The starting design was a 77-residue minibinder directed at Tctex-1 from Pleosporineae. Its first strand lay alongside a strand of the target, extending the target's sheet, while its second helix rested across the sheet's face. All the structures and binding effects here were computed, and none has been tested experimentally.

Target sequence: MASHSPLPTDDLQQIAKTACEQAVGAATSYDHTKVGDWNSEIIQYILKTLISKTTPTADSSNPDAPSQPAYKYIANSTVIQHHGNSPAEIEKQGRRGMHSAVGAFWNNEKDGTYTYKWEAADSKGMDIVITITWIAI

Starting binder sequence: QFIFSIDFDLDSEDAPEDVREQLSEFVKEAKKNMSRDEAIAMLHGFFQDLAAALAEDEELLEQIEQAVQEAIQELKQ

Predicted starting complex, target first:
Amino acid sequence: MASHSPLPTDDLQQIAKTACEQAVGAATSYDHTKVGDWNSEIIQYILKTLISKTTPTADSSNPDAPSQPAYKYIANSTVIQHHGNSPAEIEKQGRRGMHSAVGAFWNNEKDGTYTYKWEAADSKGMDIVITITWIAI
Amino acid sequence: QFIFSIDFDLDSEDAPEDVREQLSEFVKEAKKNMSRDEAIAMLHGFFQDLAAALAEDEELLEQIEQAVQEAIQELKQ
């Protein structure tokens, strides 16, 4: 599976971690009015960074040659609210908000995935799980 | 670039139907914007996230998996 990945797994992990830190790091808790924006920022950062790190630089001696990414990318990000902090809140809440988003940049075949859970989200009362999918060109 | 999102109350009795409705909207948009195989890959990623996050809620995951399979069949039509 990972034998054809676009970057080492540690690099994928760092990209996902940084995306969470930039989008959600300032938050103190789950906020349903902001979670859509958080996921949009996470996905945009991941896709932009993957494309930037895996697109060959155009050769100055052949400026007409198009630069194209080596892979197509799909990024999924899912945020799930934890239950309340006390027995009374847990009984009252009973319900957890969830937001899941997916974004993509298109080209070819040969698949792999990497799934990352951002552990810092736990202290903010939520789970954040990100799946990066690549498709070789 | 294509971005699609799904939002629902995980603990609601209506959650599986809410997911079906939003995945049906995803299928409608995906048919306009990408190949069938690309749309299926996005649906698998969605389910992969939920499976990782909700591992202990097997009944809900089975219902969501069925909704994802229904969306995949809709893409094939």

The binder's Phe2, Phe4, Ile6 and Phe8 made backbone hydrogen bonds with the target's Ala104, Val102, Ser100 and Met98, and the loop that followed reached the target's Arg95 and Arg96. Each variant was built on the best design so far, which I will call the parent sequence. Replacements were always in the binder, and the residues they touched belong to the target.

We begin with Phe46 to Gly and Ala53 to Gly. From the second helix, Phe46 had packed on Ser100, while Ala53 had grazed Ile80 and Val129. With these replacements, affinity was predicted to decrease. No reliable pose emerged. Losing the ring may have left a cavity, and glycines can loosen a helix.

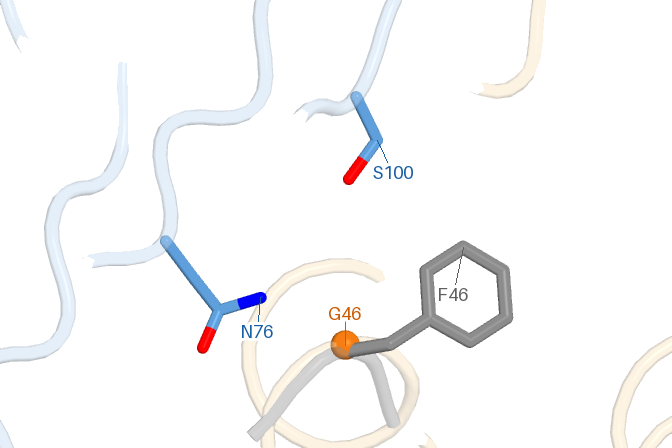
Phe46 to Gly near Asn76 and Ser100, with the old side chain in gray, the new in orange and target residues in blue. These views use one predicted model apiece and draw its polar contacts as dashes; the text follows the consensus of the predictions, so the two can differ.

Next came Glu38 to His and Leu54 to Ser. Glu38 had formed a salt bridge with Lys72 and packed on Trp106, and Leu54 had rested on Ile80. Set against the parent sequence, predicted affinity came out behind. The binder could not be placed with confidence, perhaps because it had given up both a charge pair and a hydrophobic contact.

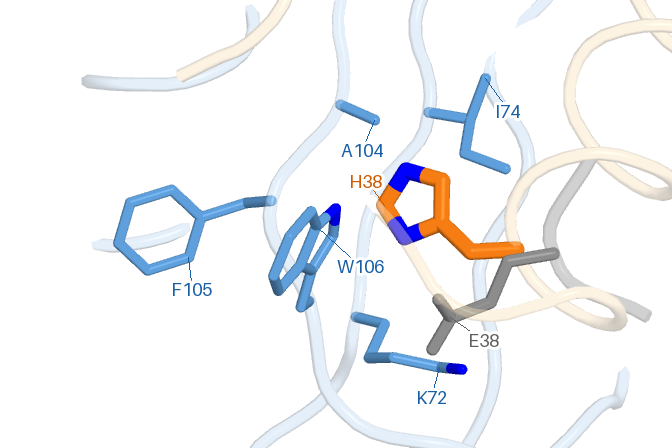
Glu38 to His, with Lys72, Ile74 and Trp106.

Another variant combined Phe4 to Leu, at the backbone bond to Val102, with Glu38 to Lys, at the salt bridge to Lys72. The computed result for binding was a loss. The pose was uncertain, but a lysine facing Lys72 would plausibly turn attraction into repulsion, although the leucine may also have contributed.

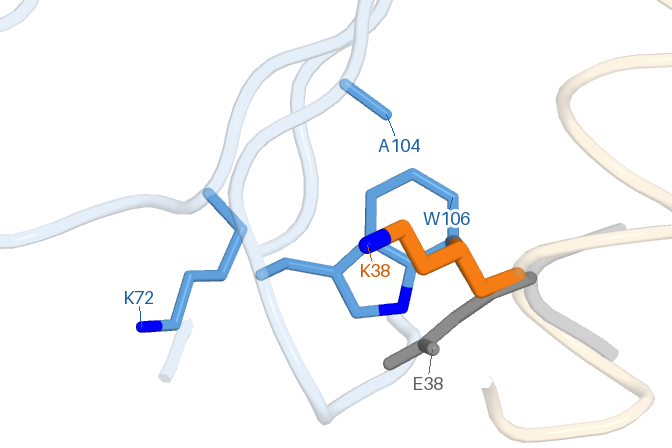
Glu38 to Lys, with Lys72, Ala104 and Trp106.

Glu56 to Asp shortened a loop residue with no steady target contact. Relative to the parent sequence, the modelled interaction was neither stronger nor weaker. The aspartate kept the charge and likewise stayed clear of the target.

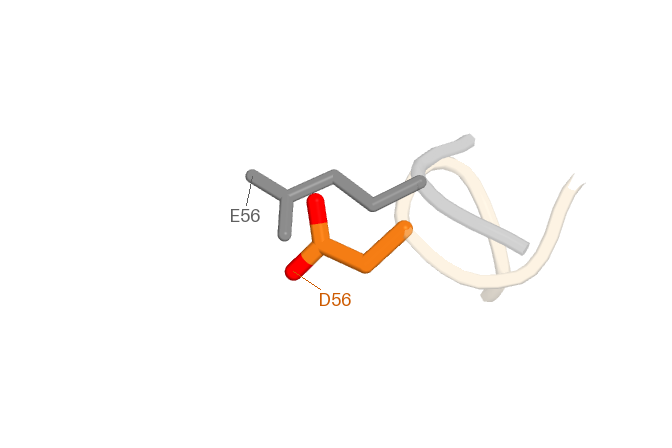
Glu56 to Asp, with no target residue close enough to draw.

Phe4 to Ala was paired with Asp49 to Asn. Phe4 had bonded to Val102, while helical Asp49 had packed on Asn76, Thr78 and Val129 and hydrogen-bonded to Thr78 and Thr131. Predicted recognition of the target was intact, and the parent sequence stayed. Ala4 kept the backbone bond, which requires no ring. Asn49 retained the threonine bonds and reached the backbones of Thr78 and Val129, so the pair was either harmless or mutually offsetting.

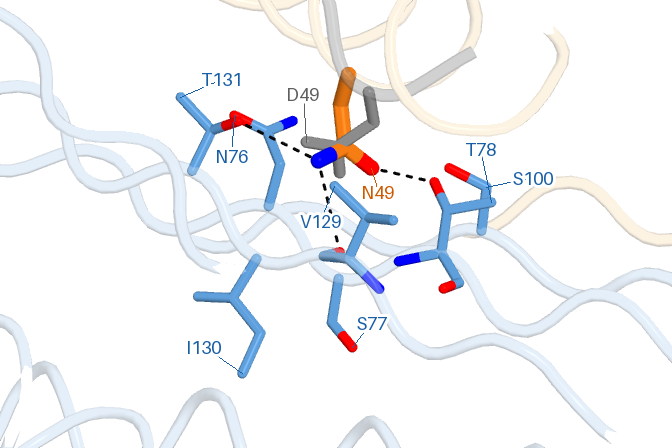
Asp49 to Asn, with Asn76, Thr78, Val129 and Thr131.

Then came Ser5 to Tyr, Asp9 to Thr and Asp49 to Glu. Ser5 had packed on Ala101, Asp9 had formed a salt bridge with Arg95, and Asp49 had bonded to Thr78 and Thr131. This variant's predicted affinity was lower. Without a dependable pose I can only suggest causes: crowding by tyrosine, the missing charge, or a glutamate too long for the threonines.

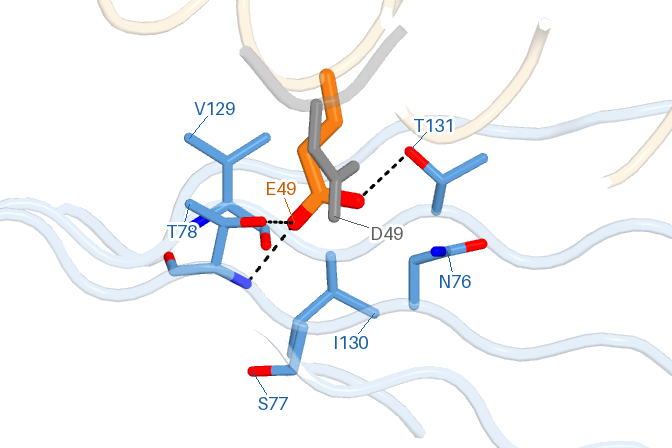
Asp49 to Glu, with Asn76, Thr78 and Thr131.

Asp49 to Glu also appeared with Phe4 to Met and Ser5 to Asp, changing the residues that met the threonines, Val102 and Ala101, respectively. Here affinity was expected to fall. Again no convincing pose formed. Both variants carrying Glu49 also replaced Ser5, so the effects of these positions could not be separated.

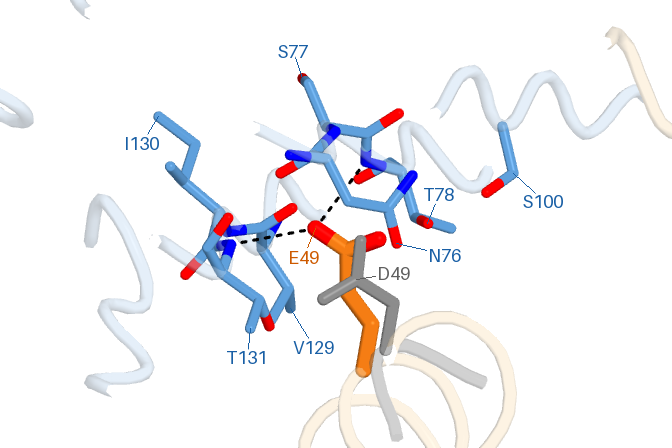
Asp49 to Glu, with Thr78, Ser100, Val129 and Thr131.

Now consider Ile3 to Tyr with Asp11 to Gly. Strand residue Ile3 had only brushed Gln44, Val102 and Gly103, whereas Asp11 had packed on Gly94 and formed a salt bridge with Arg96. Modelled affinity came out ahead, and this became the parent sequence. Tyr3 packed on Ala101 and on Ser40 and Ile43 of a target helix, and the binder's Met42 gained a backbone hydrogen bond to Asn76. Gly11 gave up the salt bridge. The larger ring may have filled unused space, though glycine's flexibility could also have helped.

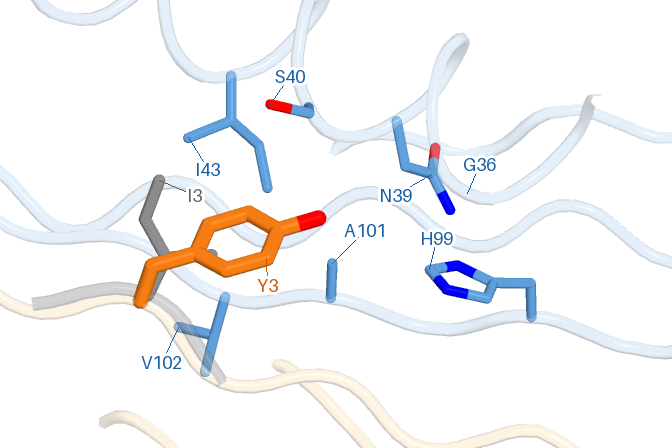
Ile3 to Tyr, with Ser40, Ile43 and Ala101.

The following variant carried Asn33 to Arg, Gln48 to Val and Ala52 to Tyr. Asn33 had no steady contact, Gln48 had hydrogen-bonded to Thr115, and Ala52 had skimmed Val129. For binding, the prediction was a loss. Arg33 found no partner, Val48 only grazed Thr115 and Thr131, and Tyr52 packed on Thr115 and Val129. The added packing apparently did not repay the lost hydrogen bond, and valine also suits helices poorly.

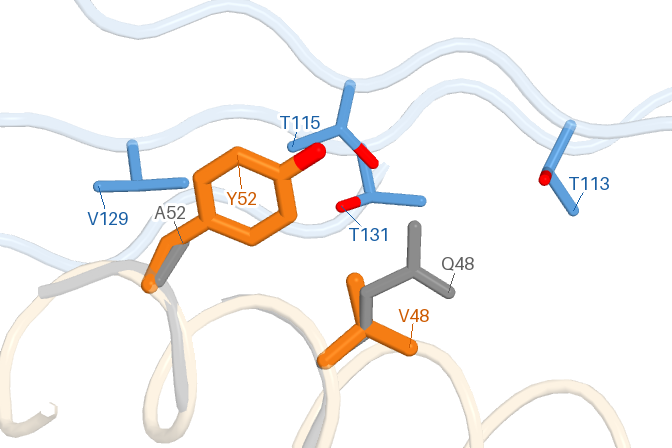
Gln48 to Val and Ala52 to Tyr, with Thr115, Val129 and Thr131.

Phe4 to Met returned alongside Phe46 to Leu, at the contacts with Val102 and Ser100, respectively. Together they made the computed interaction weaker. Met4 preserved the strand bond, but Leu46 hardly reached Asn76, Thr78 or Ser100, and the binder's Met42 lost its bond to Asn76. Leucine probably covered the sheet less well than a broad ring.

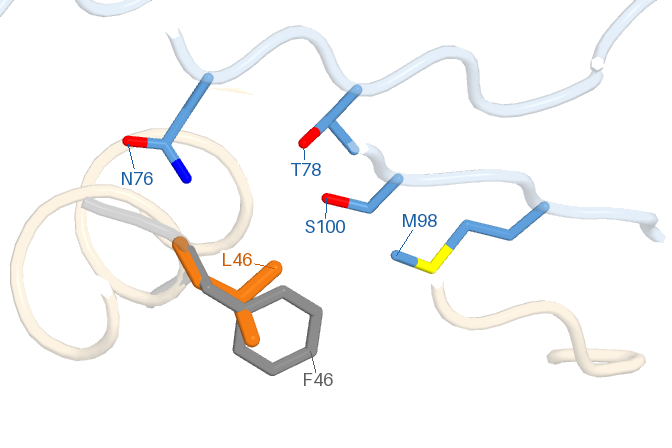
Phe46 to Leu, with Asn76, Thr78, Met98 and Ser100.

We turn to Asp9 to Pro, Met34 to Val and Asp49 to Asn. In this parent sequence, Asp9 had bonded to the Arg96 backbone, Met34 had brushed Trp106, and Asp49 had bonded to Thr78 and Thr131. Predicted recognition was better, and all three were carried forward. Pro9 packed on Arg95 and Val34 on Trp106. Asn49 kept the threonine bonds and added bonds to the backbones of Asn76 and Val129. An amide can donate hydrogen bonds as well as accept them, which may suit this site, but Asn49 had brought no net gain in its earlier pairing and cannot take sole credit.

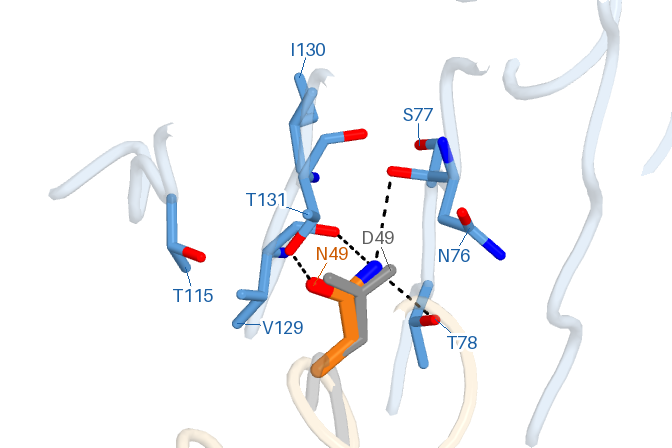
Asp49 to Asn, with Asn76, Thr78, Val129 and Thr131.

Leu10 to Pro came with Asp37 to Arg. Leu10 had packed on Ile80, Arg96 and Met98 and made a backbone bond with Arg96, while Asp37 had no steady contact. This variant's computed affinity was higher, making it the parent sequence. The loop rearranged: Pro10 packed on His32 and Gly97, and the binder's Gly11 and Ser12 made backbone hydrogen bonds with Arg95. Arg37 merely grazed Glu109. Consecutive prolines may have held the loop on this new path, although the charge reversal could also have mattered.

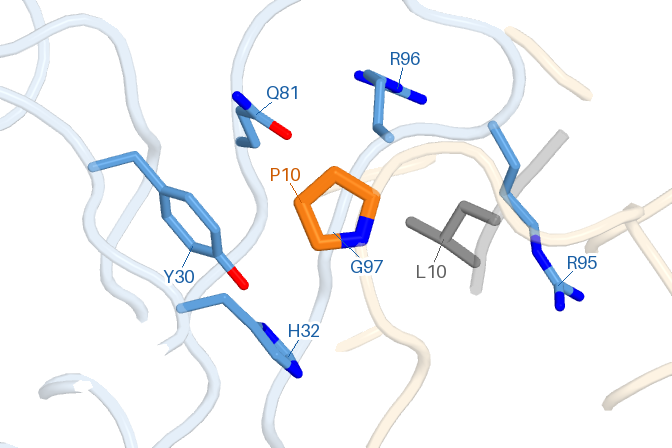
Leu10 to Pro, with the old binder laid onto the new pose, near His32, Arg95 and Gly97.

Phe46 to Tyr added a hydroxyl to the ring over Ser100. Affinity was predicted to stay about the same, and the parent sequence was retained. Tyr46 packed on Ser100, Ala101 and Val102, while the binder's Val34 lost touch with Trp106. Either aromatic ring seemed to serve.

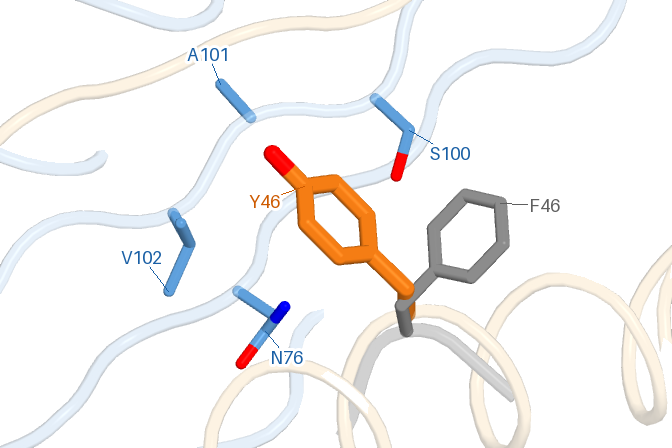
Phe46 to Tyr, with Ser100, Ala101 and Val102.

Phe4 to Tyr and Arg37 to Lys altered the backbone partner of Val102 and the light contact with Glu109. Predicted affinity came out even, so neither was kept. Tyr4 maintained the strand bond, and Lys37 formed a salt bridge with Asp111 and packed on Ile135. Those new contacts brought no evident advantage.

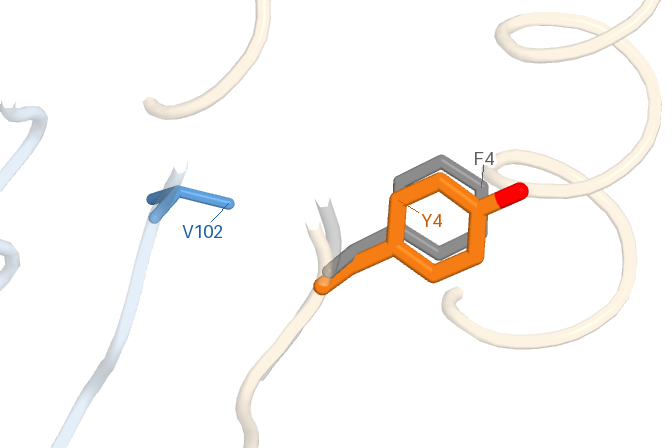
Phe4 to Tyr, beside Val102.

Pro9 to Met and Leu54 to Pro changed loop residues that had packed on His32 and Ile80, respectively. The modelled result for binding was a large loss, and the pose shifted. Met9 had no steady contact, Pro54 lay against Asp127, and the binder's Gly11 and Ser12 lost their bonds to Arg95. Freeing one loop while constraining another may have unseated the binder.

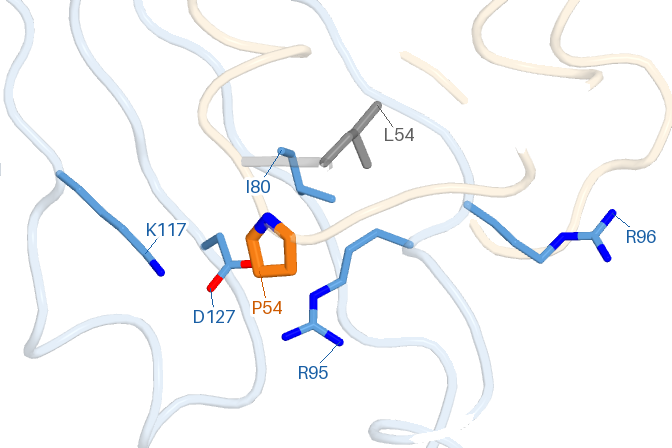
Leu54 to Pro, with Ile80, Arg95 and Asp127.

Another variant joined Phe4 to His, Pro10 to Ile and His44 to Arg. Phe4 had bonded to Val102, Pro10 had packed on His32 and Gly97, and His44 had no steady contact. The interaction was predicted to be weaker. His4 kept the strand bond, and Arg44 found no partner. Ile10 restored the old leucine's contacts with Ile80, Arg96 and Met98, while the binder's Gly11 and Ser12 let go of Arg95. That reversal supported the idea that Pro10 set a preferable loop path.

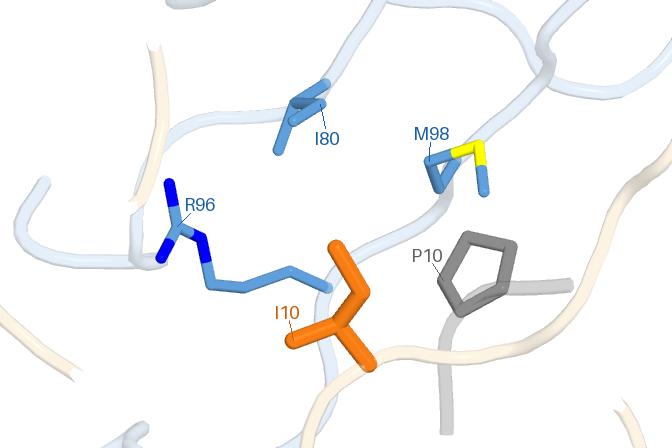
Pro10 to Ile, with the old binder laid onto the new pose, near Ile80, Arg96 and Met98.

Ala53 to Gly, on its own, removed a methyl group that by now packed on Ile80. Predicted recognition was better, and the replacement was kept. Gly53 only brushed Ile80, Arg96 and Asp127, but the binder's Phe46 gained packing on Ala101 and Val102, and its Asp57 formed a salt bridge with Arg95. Glycine may have let the helix end settle differently. In hindsight, the very first variant more likely suffered from losing Phe46, though its parent sequence differed.

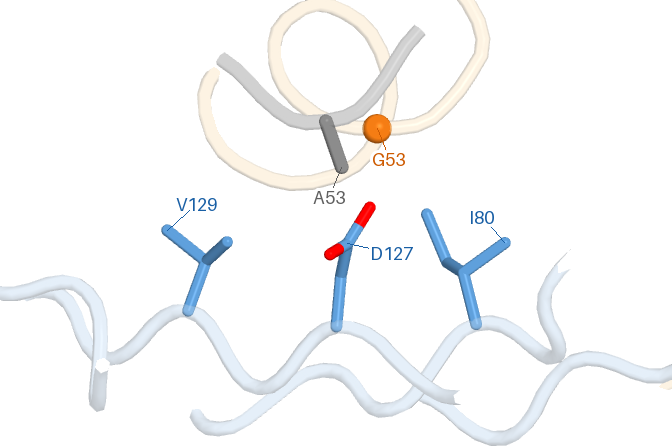
Ala53 to Gly, with Ile80, Asp127 and Val129.

That variant was the best overall, with a confidently modelled interface and predicted binding far better than at the start. It carried Tyr3, Pro9, Pro10, Gly11, Val34, Arg37, Asn49 and Gly53.

Final binder sequence: QFYFSIDFPPGSEDAPEDVREQLSEFVKEAKKNVSRREAIAMLHGFFQNLAAGLAEDEELLEQIEQAVQEAIQELKQ

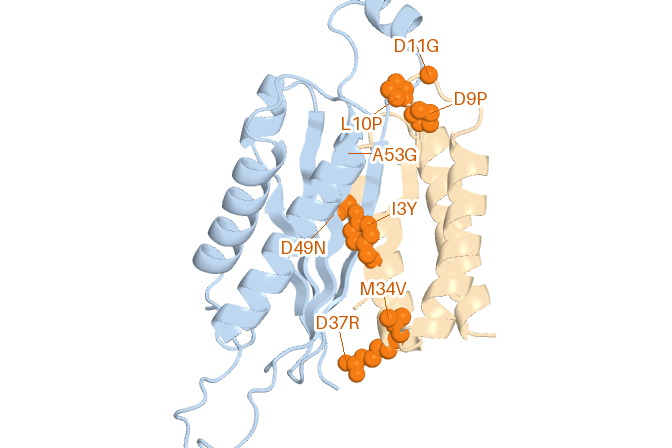
The final complex, with the target in pale blue, the binder in pale orange and side chains that differ from the start as orange spheres.

So what did this target want? The predictions favored a binder strand pairing through positions 2, 4, 6 and 8 with the target's Met98 to Ala104, with tyrosine at 3 reaching Ser40 and Ile43. After it they favored a Pro-Pro-Gly loop that packed on His32 and brought its backbone to Arg95. Along the second helix, they favored an acid at 38 facing Lys72, an aromatic ring at 46 over Ser100, glutamine at 48 for Thr115, and a short polar side chain at 49 for Thr78 and Thr131. Glycine at 53 and leucine at 54 suited the area around Ile80.

The predictions argued against removing the acid at 38, shrinking 46, lengthening 49, or replacing Ser5, Leu54 or the loop prolines. Most of these lessons came from combined replacements, so they are less certain than the predicted benefit of Gly53 and the tolerance of Tyr46, each of which was examined alone.